The target is an HPt domain-containing protein from Chitinophaga, and the sequence used here may be just one domain of it. The site is a largely helical surface, with aromatic and aliphatic side chains lying beside polar ones. The binder is a nanobody, numbered sequentially along its chain rather than by an antibody scheme. All structures and effects described here come from computation, not from experiment.

The target sequence is: MISIPFDERLDTAILNRVYAGNAQYAEHIFAHYLEGIDQYLTQITVSMKNCDYKQGAITSHLLVNWMNGVGLTELQPILKTMEEQFQQGKKEDLPQSLAALTAAEKEKRPIVEAQHIRLQELLSMR

The starting nanobody is: QVQLQESGGGLVQAGGSLRLSCAASGSSISNARVGWYRQAPGKQREFVAISLMGLPEYAGSVKGRFTISRDNAKNTVYLQMNSLEPEDTAVYYCNVILDGTEYWGQGTQVTVSA

Structure prediction before any mutation:
Amino acid sequence: MISIPFDERLDTAILNRVYAGNAQYAEHIFAHYLEGIDQYLTQITVSMKNCDYKQGAITSHLLVNWMNGVGLTELQPILKTMEEQFQQGKKEDLPQSLAALTAAEKEKRPIVEAQHIRLQELLSMR
Amino acid sequence: QVQLQESGGGLVQAGGSLRLSCAASGSSISNARVGWYRQAPGKQREFVAISLMGLPEYAGSVKGRFTISRDNAKNTVYLQMNSLEPEDTAVYYCNVILDGTEYWGQGTQVTVSA
Repeated sequence: MISIPFDERLDTAILNRVYAGNAQYAEHIFAHYLEGIDQYLTQITVSMKNCDYKQGAITSHLLVNWMNGVGLTELQPILKTMEEQFQQGKKEDLPQSLAALTAAEKEKRPIVEAQHIRLQELLSMR
Repeated sequence: QVQLQESGGGLVQAGGSLRLSCAASGSSISNARVGWYRQAPGKQREFVAISLMGLPEYAGSVKGRFTISRDNAKNTVYLQMNSLEPEDTAVYYCNVILDGTEYWGQGTQVTVSA
């Protein structure tokens, strides 16, 4: 089985289990993340501002799956905390959690981008 | 810990349809990679369909005929199989990867007669 070369700054253990060498699927998922992540971060922000706690909790929950898909599992605790804050209506805590999530994702996104390019290169060699 | 129970297999004539179900218990699978694999007699288990982040992927031999889906309210994964061929005859297995742990169902037999 050919191993996909995942960047060590990503959670390579979960990525190897999830994709199991399926580089085409990994490329599709990484592309999907990069195309959609800003829309979902905006959606959380709007939910917080509009006090739409049900939608905010749904989006926070969904993004846990998204972080797993690109190996950003270190962001899961922030998202799980945010989901709980939305569910409990803790309006005063949400801005700090959202800022932490946004800053962490911004720092990590170039790694996801580089990994996506590497997947495209791998597929072009096949 | 997740437990998976498949159902919906059986005998069907070529050209027919079946819908497989995989009911999960123990934990929500809404954040899981879900999938279906199959194993025909004398062959290795092979990939059929997977889905993560709402993005499905299919084996080439089933693309256009099979559809994976999920109902989060029922904690259940489905495989809609249309235009079945004798070559689709196999034991079909539900597969879930949740938080890095892989779970398998016991399998359900699908038999497609000519």

In the starting model, the binder's CDR2 (Ile50, Leu52, Met53, Leu55 and Glu57) covers a patch formed by target Tyr25, His28, Ile29, His32, Tyr33 and Trp66. In CDR1, Ser30 hydrogen-bonds to target His61, Asn31 rests against Val64 and Asn65, and Arg33 bonds to the backbone of Val18. CDR3 meets target Arg17 and Val18 through Ile97 and Gly100. Every mutation is in the nanobody, and each variant is built on and compared with the current lead, initially this design.

After mutating threonine 101 to isoleucine, the predicted affinity for the target is about the same. This CDR3 threonine only grazes target Arg17, and isoleucine makes no lasting contact, so little seems at stake. The threonine stays.

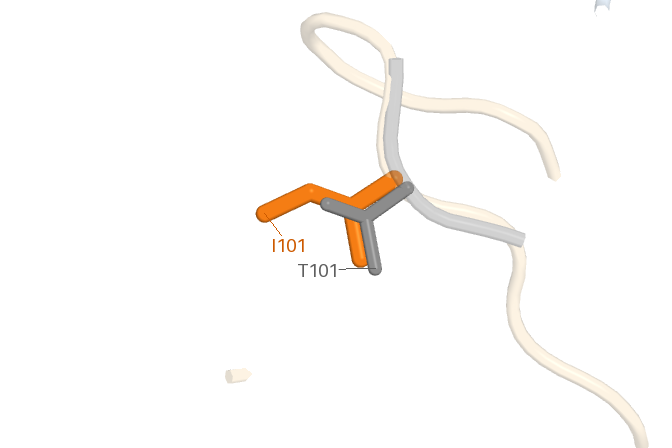
Threonine 101 to isoleucine, with no target residue near enough to draw; close-ups show old side chains in gray, new ones in orange and target residues in blue. Here and below, any dashes link polar atoms that lie close in one sampled model; only those that persist from model to model count as bonds in the text.

When it comes to asparagine 31 to phenylalanine, modelled binding gets much worse. The CDR1 asparagine lies against target Val64 and Asn65, whereas the variant cannot be placed reliably on the target. A ring may be too bulky so close to that helix.

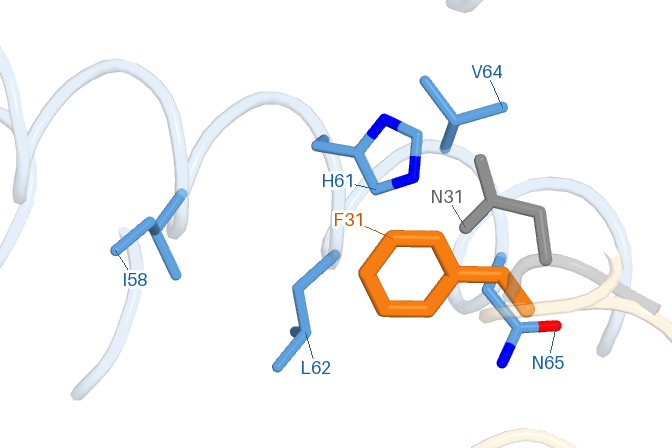
Asparagine 31 to phenylalanine, overlaid on the earlier pose, with target His61, Leu62, Val64 and Asn65.

Under leucine 98 to asparagine together with aspartate 99 to glycine, predicted binding is better. In CDR3, Leu98 had no stable contact and Asp99 only brushed target Asn68 and Gln76. Now Asn98 and the Gly99 backbone both hydrogen-bond to target Asn65, whose amide can donate and accept. CDR1 shifts too: Ser30 trades target His61 for a backbone bond to Asn65, and Asn31 moves onto Leu62. Binder Glu102 also settles against target Arg17. Both mutations are carried forward as the current lead.

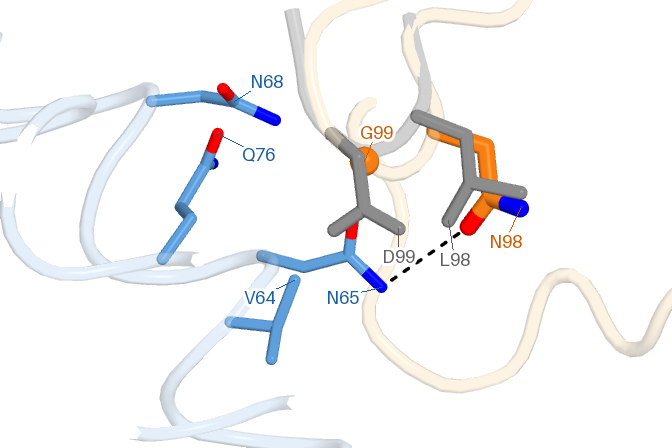
Leucine 98 to asparagine and aspartate 99 to glycine, with the old binder overlaid on the new pose, near target Val64, Asn65, Asn68 and Gln76.

After serine 30 to valine and isoleucine 97 to glycine, the expected affinity is much lower. Val30 lacks the backbone bond to target Asn65, and Gly97 has no side chain to replace isoleucine's packing on Arg17 and Val18. Binder Arg33 and Glu102 lose their hold on the same two residues, suggesting that this whole edge loosens, though either mutation could contribute.

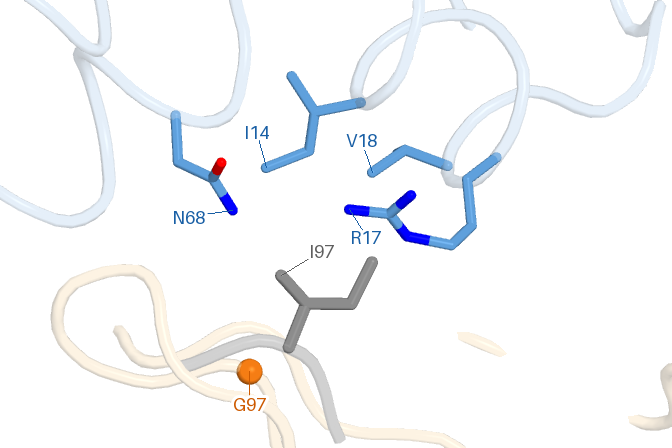
Isoleucine 97 to glycine, with target Ile14, Arg17, Val18 and Asn68.

With asparagine 31 to methionine and proline 56 to leucine, computed binding gets much worse. Asn31 was touching target Leu62, while Pro56 in CDR2 hardly reached Tyr25. No dependable pose emerges. A larger residue at 31 is again suspect, but losing proline's constraint on the loop could also matter.

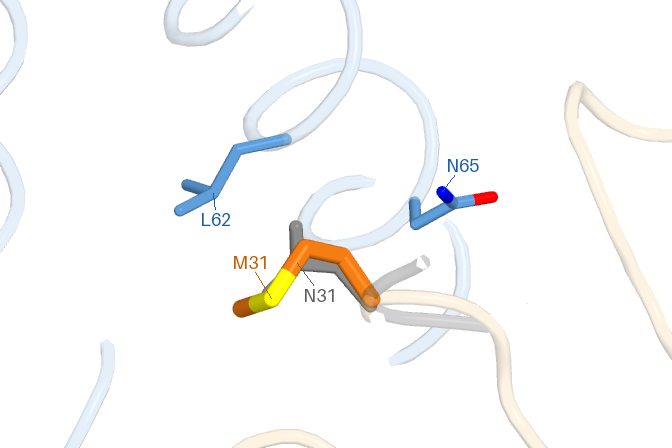
Asparagine 31 to methionine, with target Leu62 and Asn65.

Under glycine 99 to asparagine, predicted binding is far worse. The asparagine merely skims target Ile14, Asn68, Gln76 and Lys80. Binder residues 30, 98 and 99 all lose their hydrogen bonds to target Asn65, and Ser30 and Asn31 return to their starting contacts. Glycine probably permits a close approach or backbone shape that a side chain hinders.

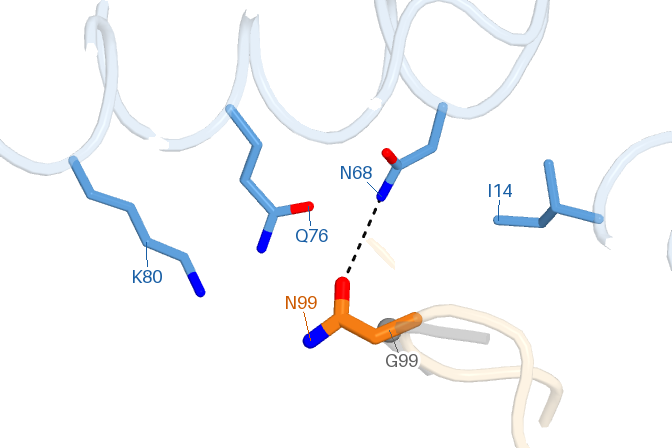
Glycine 99 to asparagine, with the old binder overlaid on the new pose, near target Ile14, Asn68, Gln76 and Lys80.

After proline 56 to isoleucine and asparagine 98 to leucine, the modelled affinity is lower. Position 56 stays at the fringe of target Tyr25, while leucine's hydrocarbon side chain cannot keep the hydrogen bond to Asn65. That lost bond is the likelier cause, although it is not isolated here.

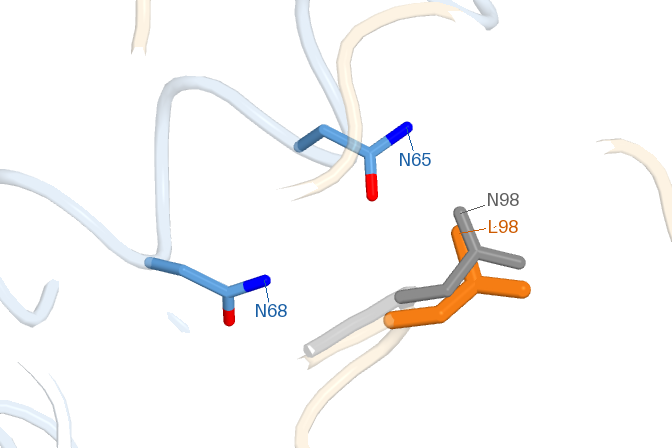
Asparagine 98 to leucine, with target Asn65 and Asn68.

When it comes to asparagine 31 to leucine, glycine 99 to asparagine and glutamate 102 to glutamine, predicted binding gets much worse. The original residues contacted target Leu62, Asn65 and Arg17 respectively, and the variant finds no convincing pose. Asn99 was already costly alone, so we learn little about the other two.

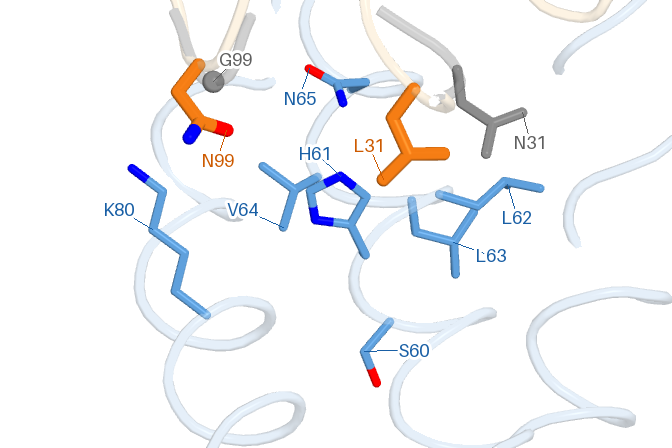
Asparagine 31 to leucine and glycine 99 to asparagine, overlaid on the earlier pose, with target Ser60 through Asn65 and Lys80.

Under leucine 52 to arginine, expected binding is far worse. Leu52 packs against target Ile29 and bonds through its backbone to Tyr25. With arginine the placement becomes uncertain, plausibly because burying a charge in this greasy patch is expensive.

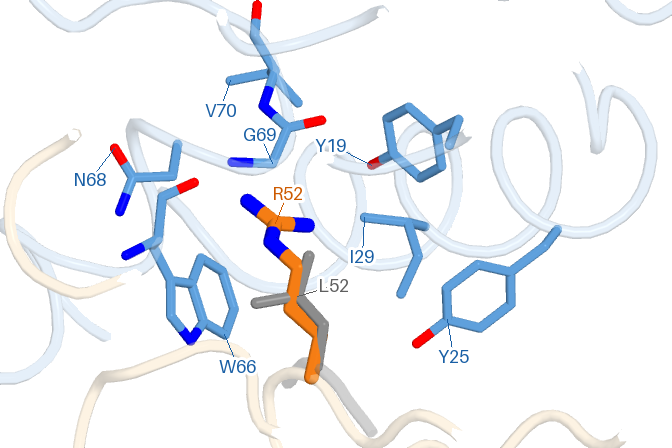
Leucine 52 to arginine, overlaid on the earlier pose, with target Tyr19, Tyr25, Ile29, Trp66 and Gly69.

After alanine 32 to asparagine and glutamate 57 to tyrosine, the computed affinity is lower. Position 32 in CDR1 barely reaches target Asn65 either way. Tyr57 keeps glutamate's contact with target Tyr25, adds Asn22 and hydrogen-bonds to Gln24, but binder Asn98 loses its bond to Asn65. Gains at the rim apparently do not make up for that loss.

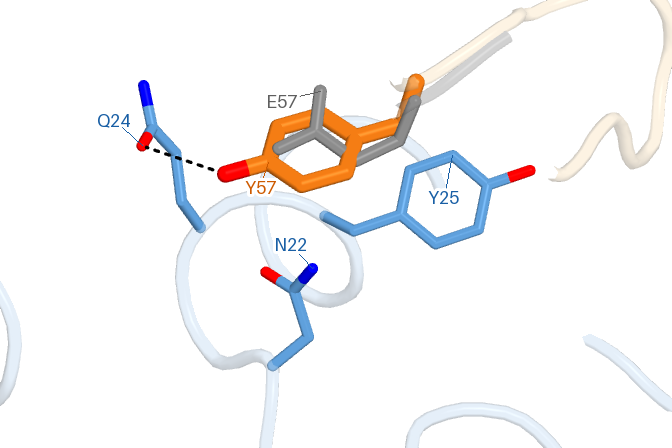
Glutamate 57 to tyrosine, with target Asn22, Gln24 and Tyr25.

With isoleucine 50 to proline, modelled binding gets much worse. Ile50 sits against target Tyr25, and the proline variant has no trustworthy pose. Proline shortens the side chain and removes a backbone NH, so it may distort the strand leading into CDR2.

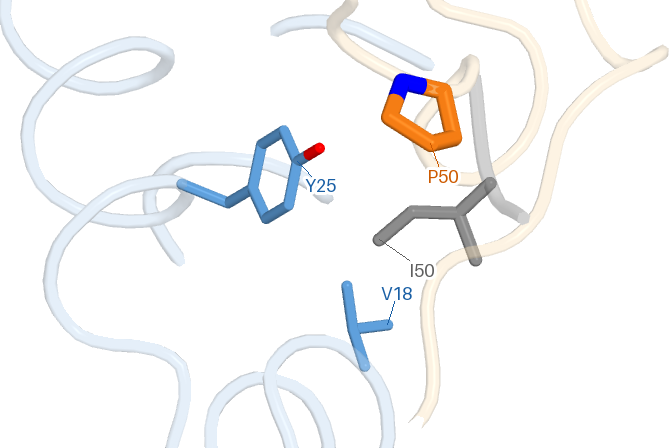
Isoleucine 50 to proline, with target Val18 and Tyr25.

Under glycine 99 to leucine, predicted binding is worse. Leucine gains contact with target Val64 but gives up the backbone bond to Asn65. Polar and nonpolar replacements have now both cost that bond, which points to a need for glycine itself.

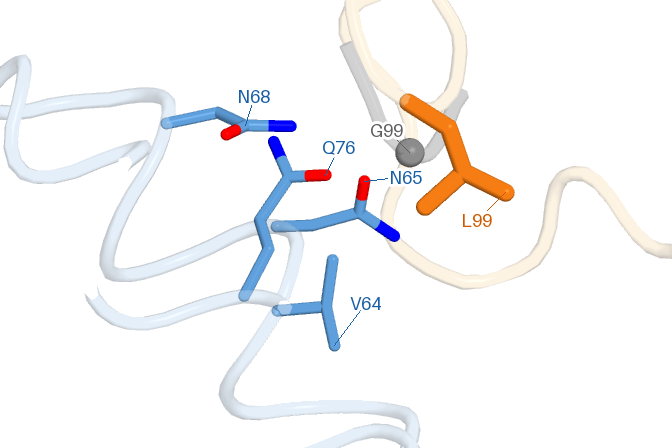
Glycine 99 to leucine, with target Val64, Asn65, Asn68 and Gln76.

After arginine 33 to phenylalanine, leucine 55 to histidine and glutamate 102 to tyrosine, the expected affinity is much lower. These remove a hydrogen-bond donor to the target's Val18 backbone, an aliphatic group against His28, Ile29 and His32, and an acid beside Arg17. The complex is no longer modelled with confidence, and the blame cannot be divided.

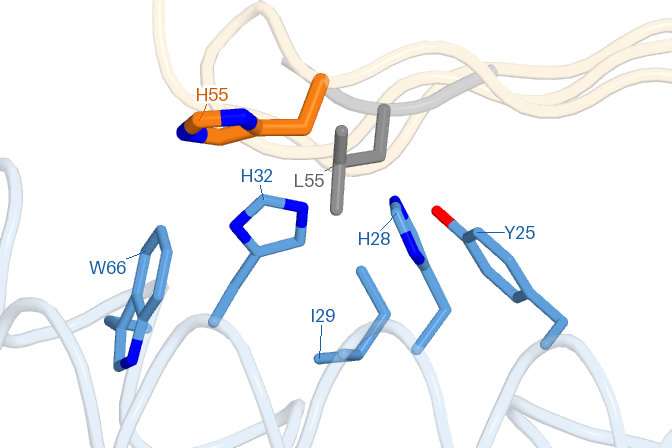
Leucine 55 to histidine, with target Tyr25, His28, Ile29, His32 and Trp66.

When it comes to glycine 100 to serine, predicted binding gets better. In the current lead, Gly100 only brushes target Ile14, Asn68 and Gln76. Serine hydrogen-bonds to Gln76 and restores the starting design's backbone bond to Arg17, while binder Gly99 gains a backbone bond to target Asn68. A small hydroxyl suits these polar neighbors, and serine may also steady the loop. Ser100 joins the current lead.

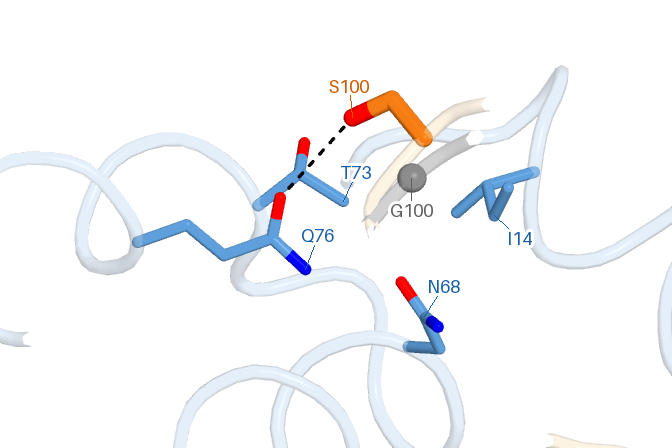
Glycine 100 to serine, with target Ile14, Asn68, Thr73 and Gln76.

Under leucine 55 to phenylalanine, computed binding is far worse. The ring keeps leucine's contacts with target Ile29 and His32, and the backbone bond to Tyr25 survives. Elsewhere, binder Leu52 gains packing on Tyr25 and Ser30 loses its bond to Asn65. The extra bulk may nudge the nanobody, but the contacts hardly explain so large a drop.

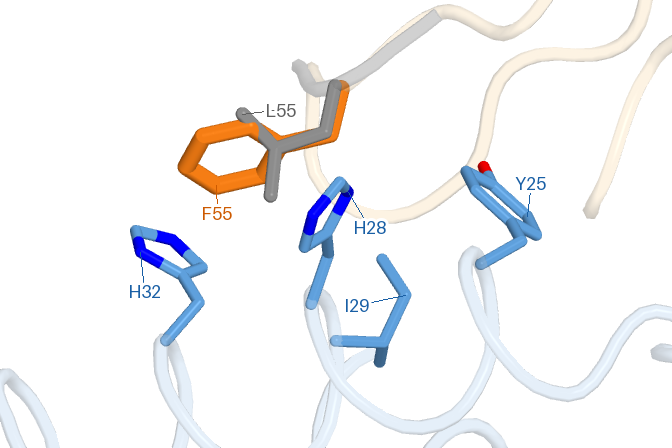
Leucine 55 to phenylalanine, with target Tyr25, His28, Ile29 and His32.

After leucine 52 to phenylalanine and glutamate 57 to tyrosine, the predicted affinity is much lower. Phe52 leaves target Ile29 for Val18, Tyr25, Asn65 and Gly69, and Tyr57 again reaches Asn22 and Gln24. However, binder Ser30 and Asn98 lose their bonds to target Asn65, and Met53 slips off Tyr33. Both Tyr57 variants lose the Asn98 bond, hinting that this tyrosine disturbs the fit.

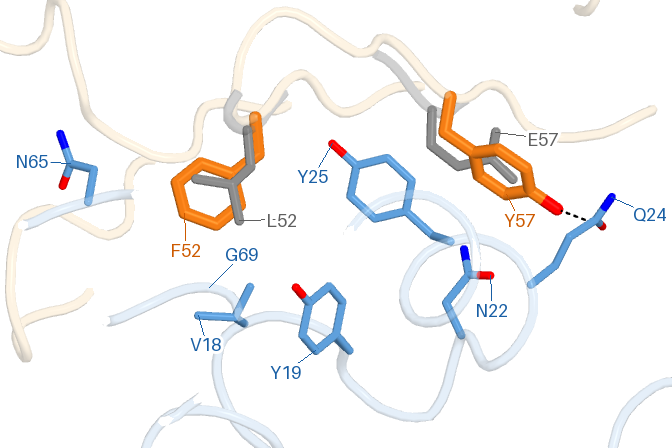
Leucine 52 to phenylalanine and glutamate 57 to tyrosine, with target Val18, Asn22, Gln24, Tyr25, Asn65 and Gly69.

With leucine 52 to phenylalanine and leucine 55 to phenylalanine, modelled binding gets worse. Phe52 keeps target Ile29 and adds Val18, Asn65, Asn68 and Gly69, while Phe55 adds packing on Tyr25. The drop is smaller than with Phe55 alone, so Phe52 may be partly compensating. The current lead keeps both leucines.

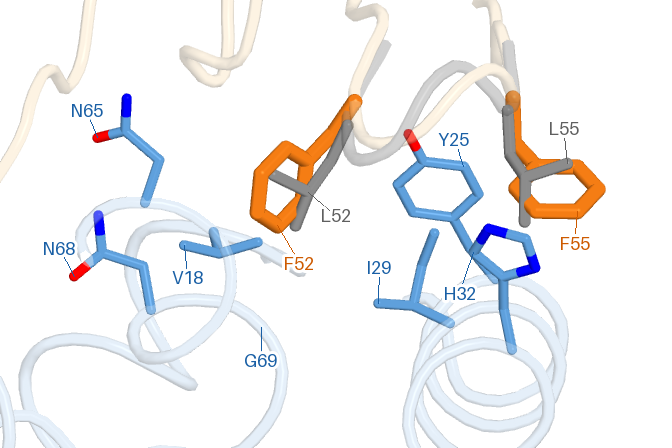
Leucines 52 and 55 to phenylalanine, with target Val18, Tyr25, Ile29, His32, Asn65 and Gly69.

Under serine 30 to threonine, asparagine 31 to glycine and leucine 52 to phenylalanine, predicted binding is better. Thr30 keeps the backbone bond to target Asn65 and takes over packing on Leu62, which Gly31 now scarcely touches. Binder Ser28 gains packing and a backbone bond with target His61. Phe52 retains Ile29 and the bond to Tyr25 while spreading across Val18, Tyr25, Asn65 and Gly69. Glycine may let CDR1 settle closer while the ring fills space that leucine left, but the credit belongs to the set, and all three are kept.

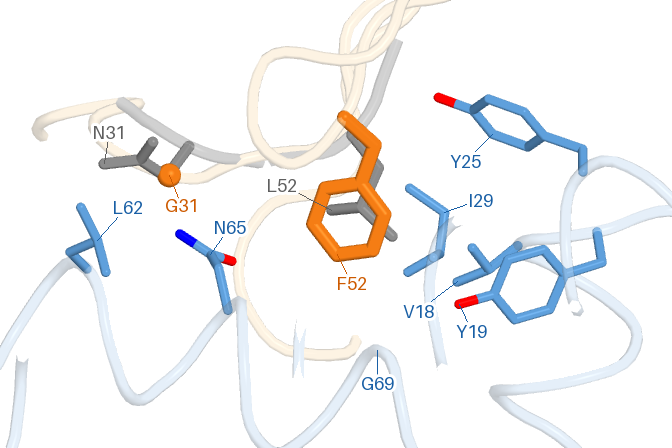
Leucine 52 to phenylalanine and asparagine 31 to glycine, with target Val18, Tyr25, Ile29, Leu62, Asn65 and Gly69.

That variant is the best of the run, with a confidently modelled interface and predicted binding far better than the starting design's. It carries Thr30, Gly31, Phe52, Asn98, Gly99 and Ser100.

Its sequence is: QVQLQESGGGLVQAGGSLRLSCAASGSSITGARVGWYRQAPGKQREFVAISFMGLPEYAGSVKGRFTISRDNAKNTVYLQMNSLEPEDTAVYYCNVINGSTEYWGQGTQVTVSA

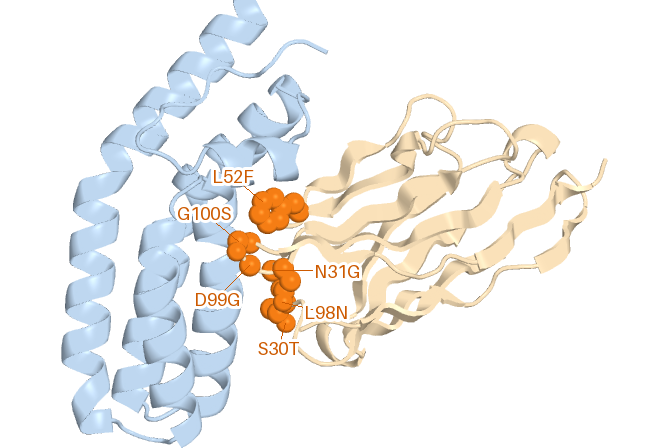
The whole final complex, with the target in pale blue, the binder in pale orange and side chains that differ from the start as orange spheres.

For this target, the predictions favor a hydrophobic CDR2 over the patch around Tyr25, Ile29, His32 and Trp66. That means binder Ile50, Met53 and Leu55, with phenylalanine at 52 when accompanied by Thr30 and Gly31. They also favor hydrogen bonds converging on target Asn65, from an asparagine at binder position 98 and the backbones of Thr30 and Gly99, with a small polar serine at 100. Binder Arg33, Ile97 and Glu102 hold the edge at target Arg17 and Val18, though none was varied alone.

The models argue against bulk at binder position 31, a side chain at 99, arginine at 52, proline at 50, a ring at 55 and probably tyrosine at 57. Added contacts are no guarantee of a predicted gain, and here they never pay when a hydrogen bond to target Asn65 is lost in exchange.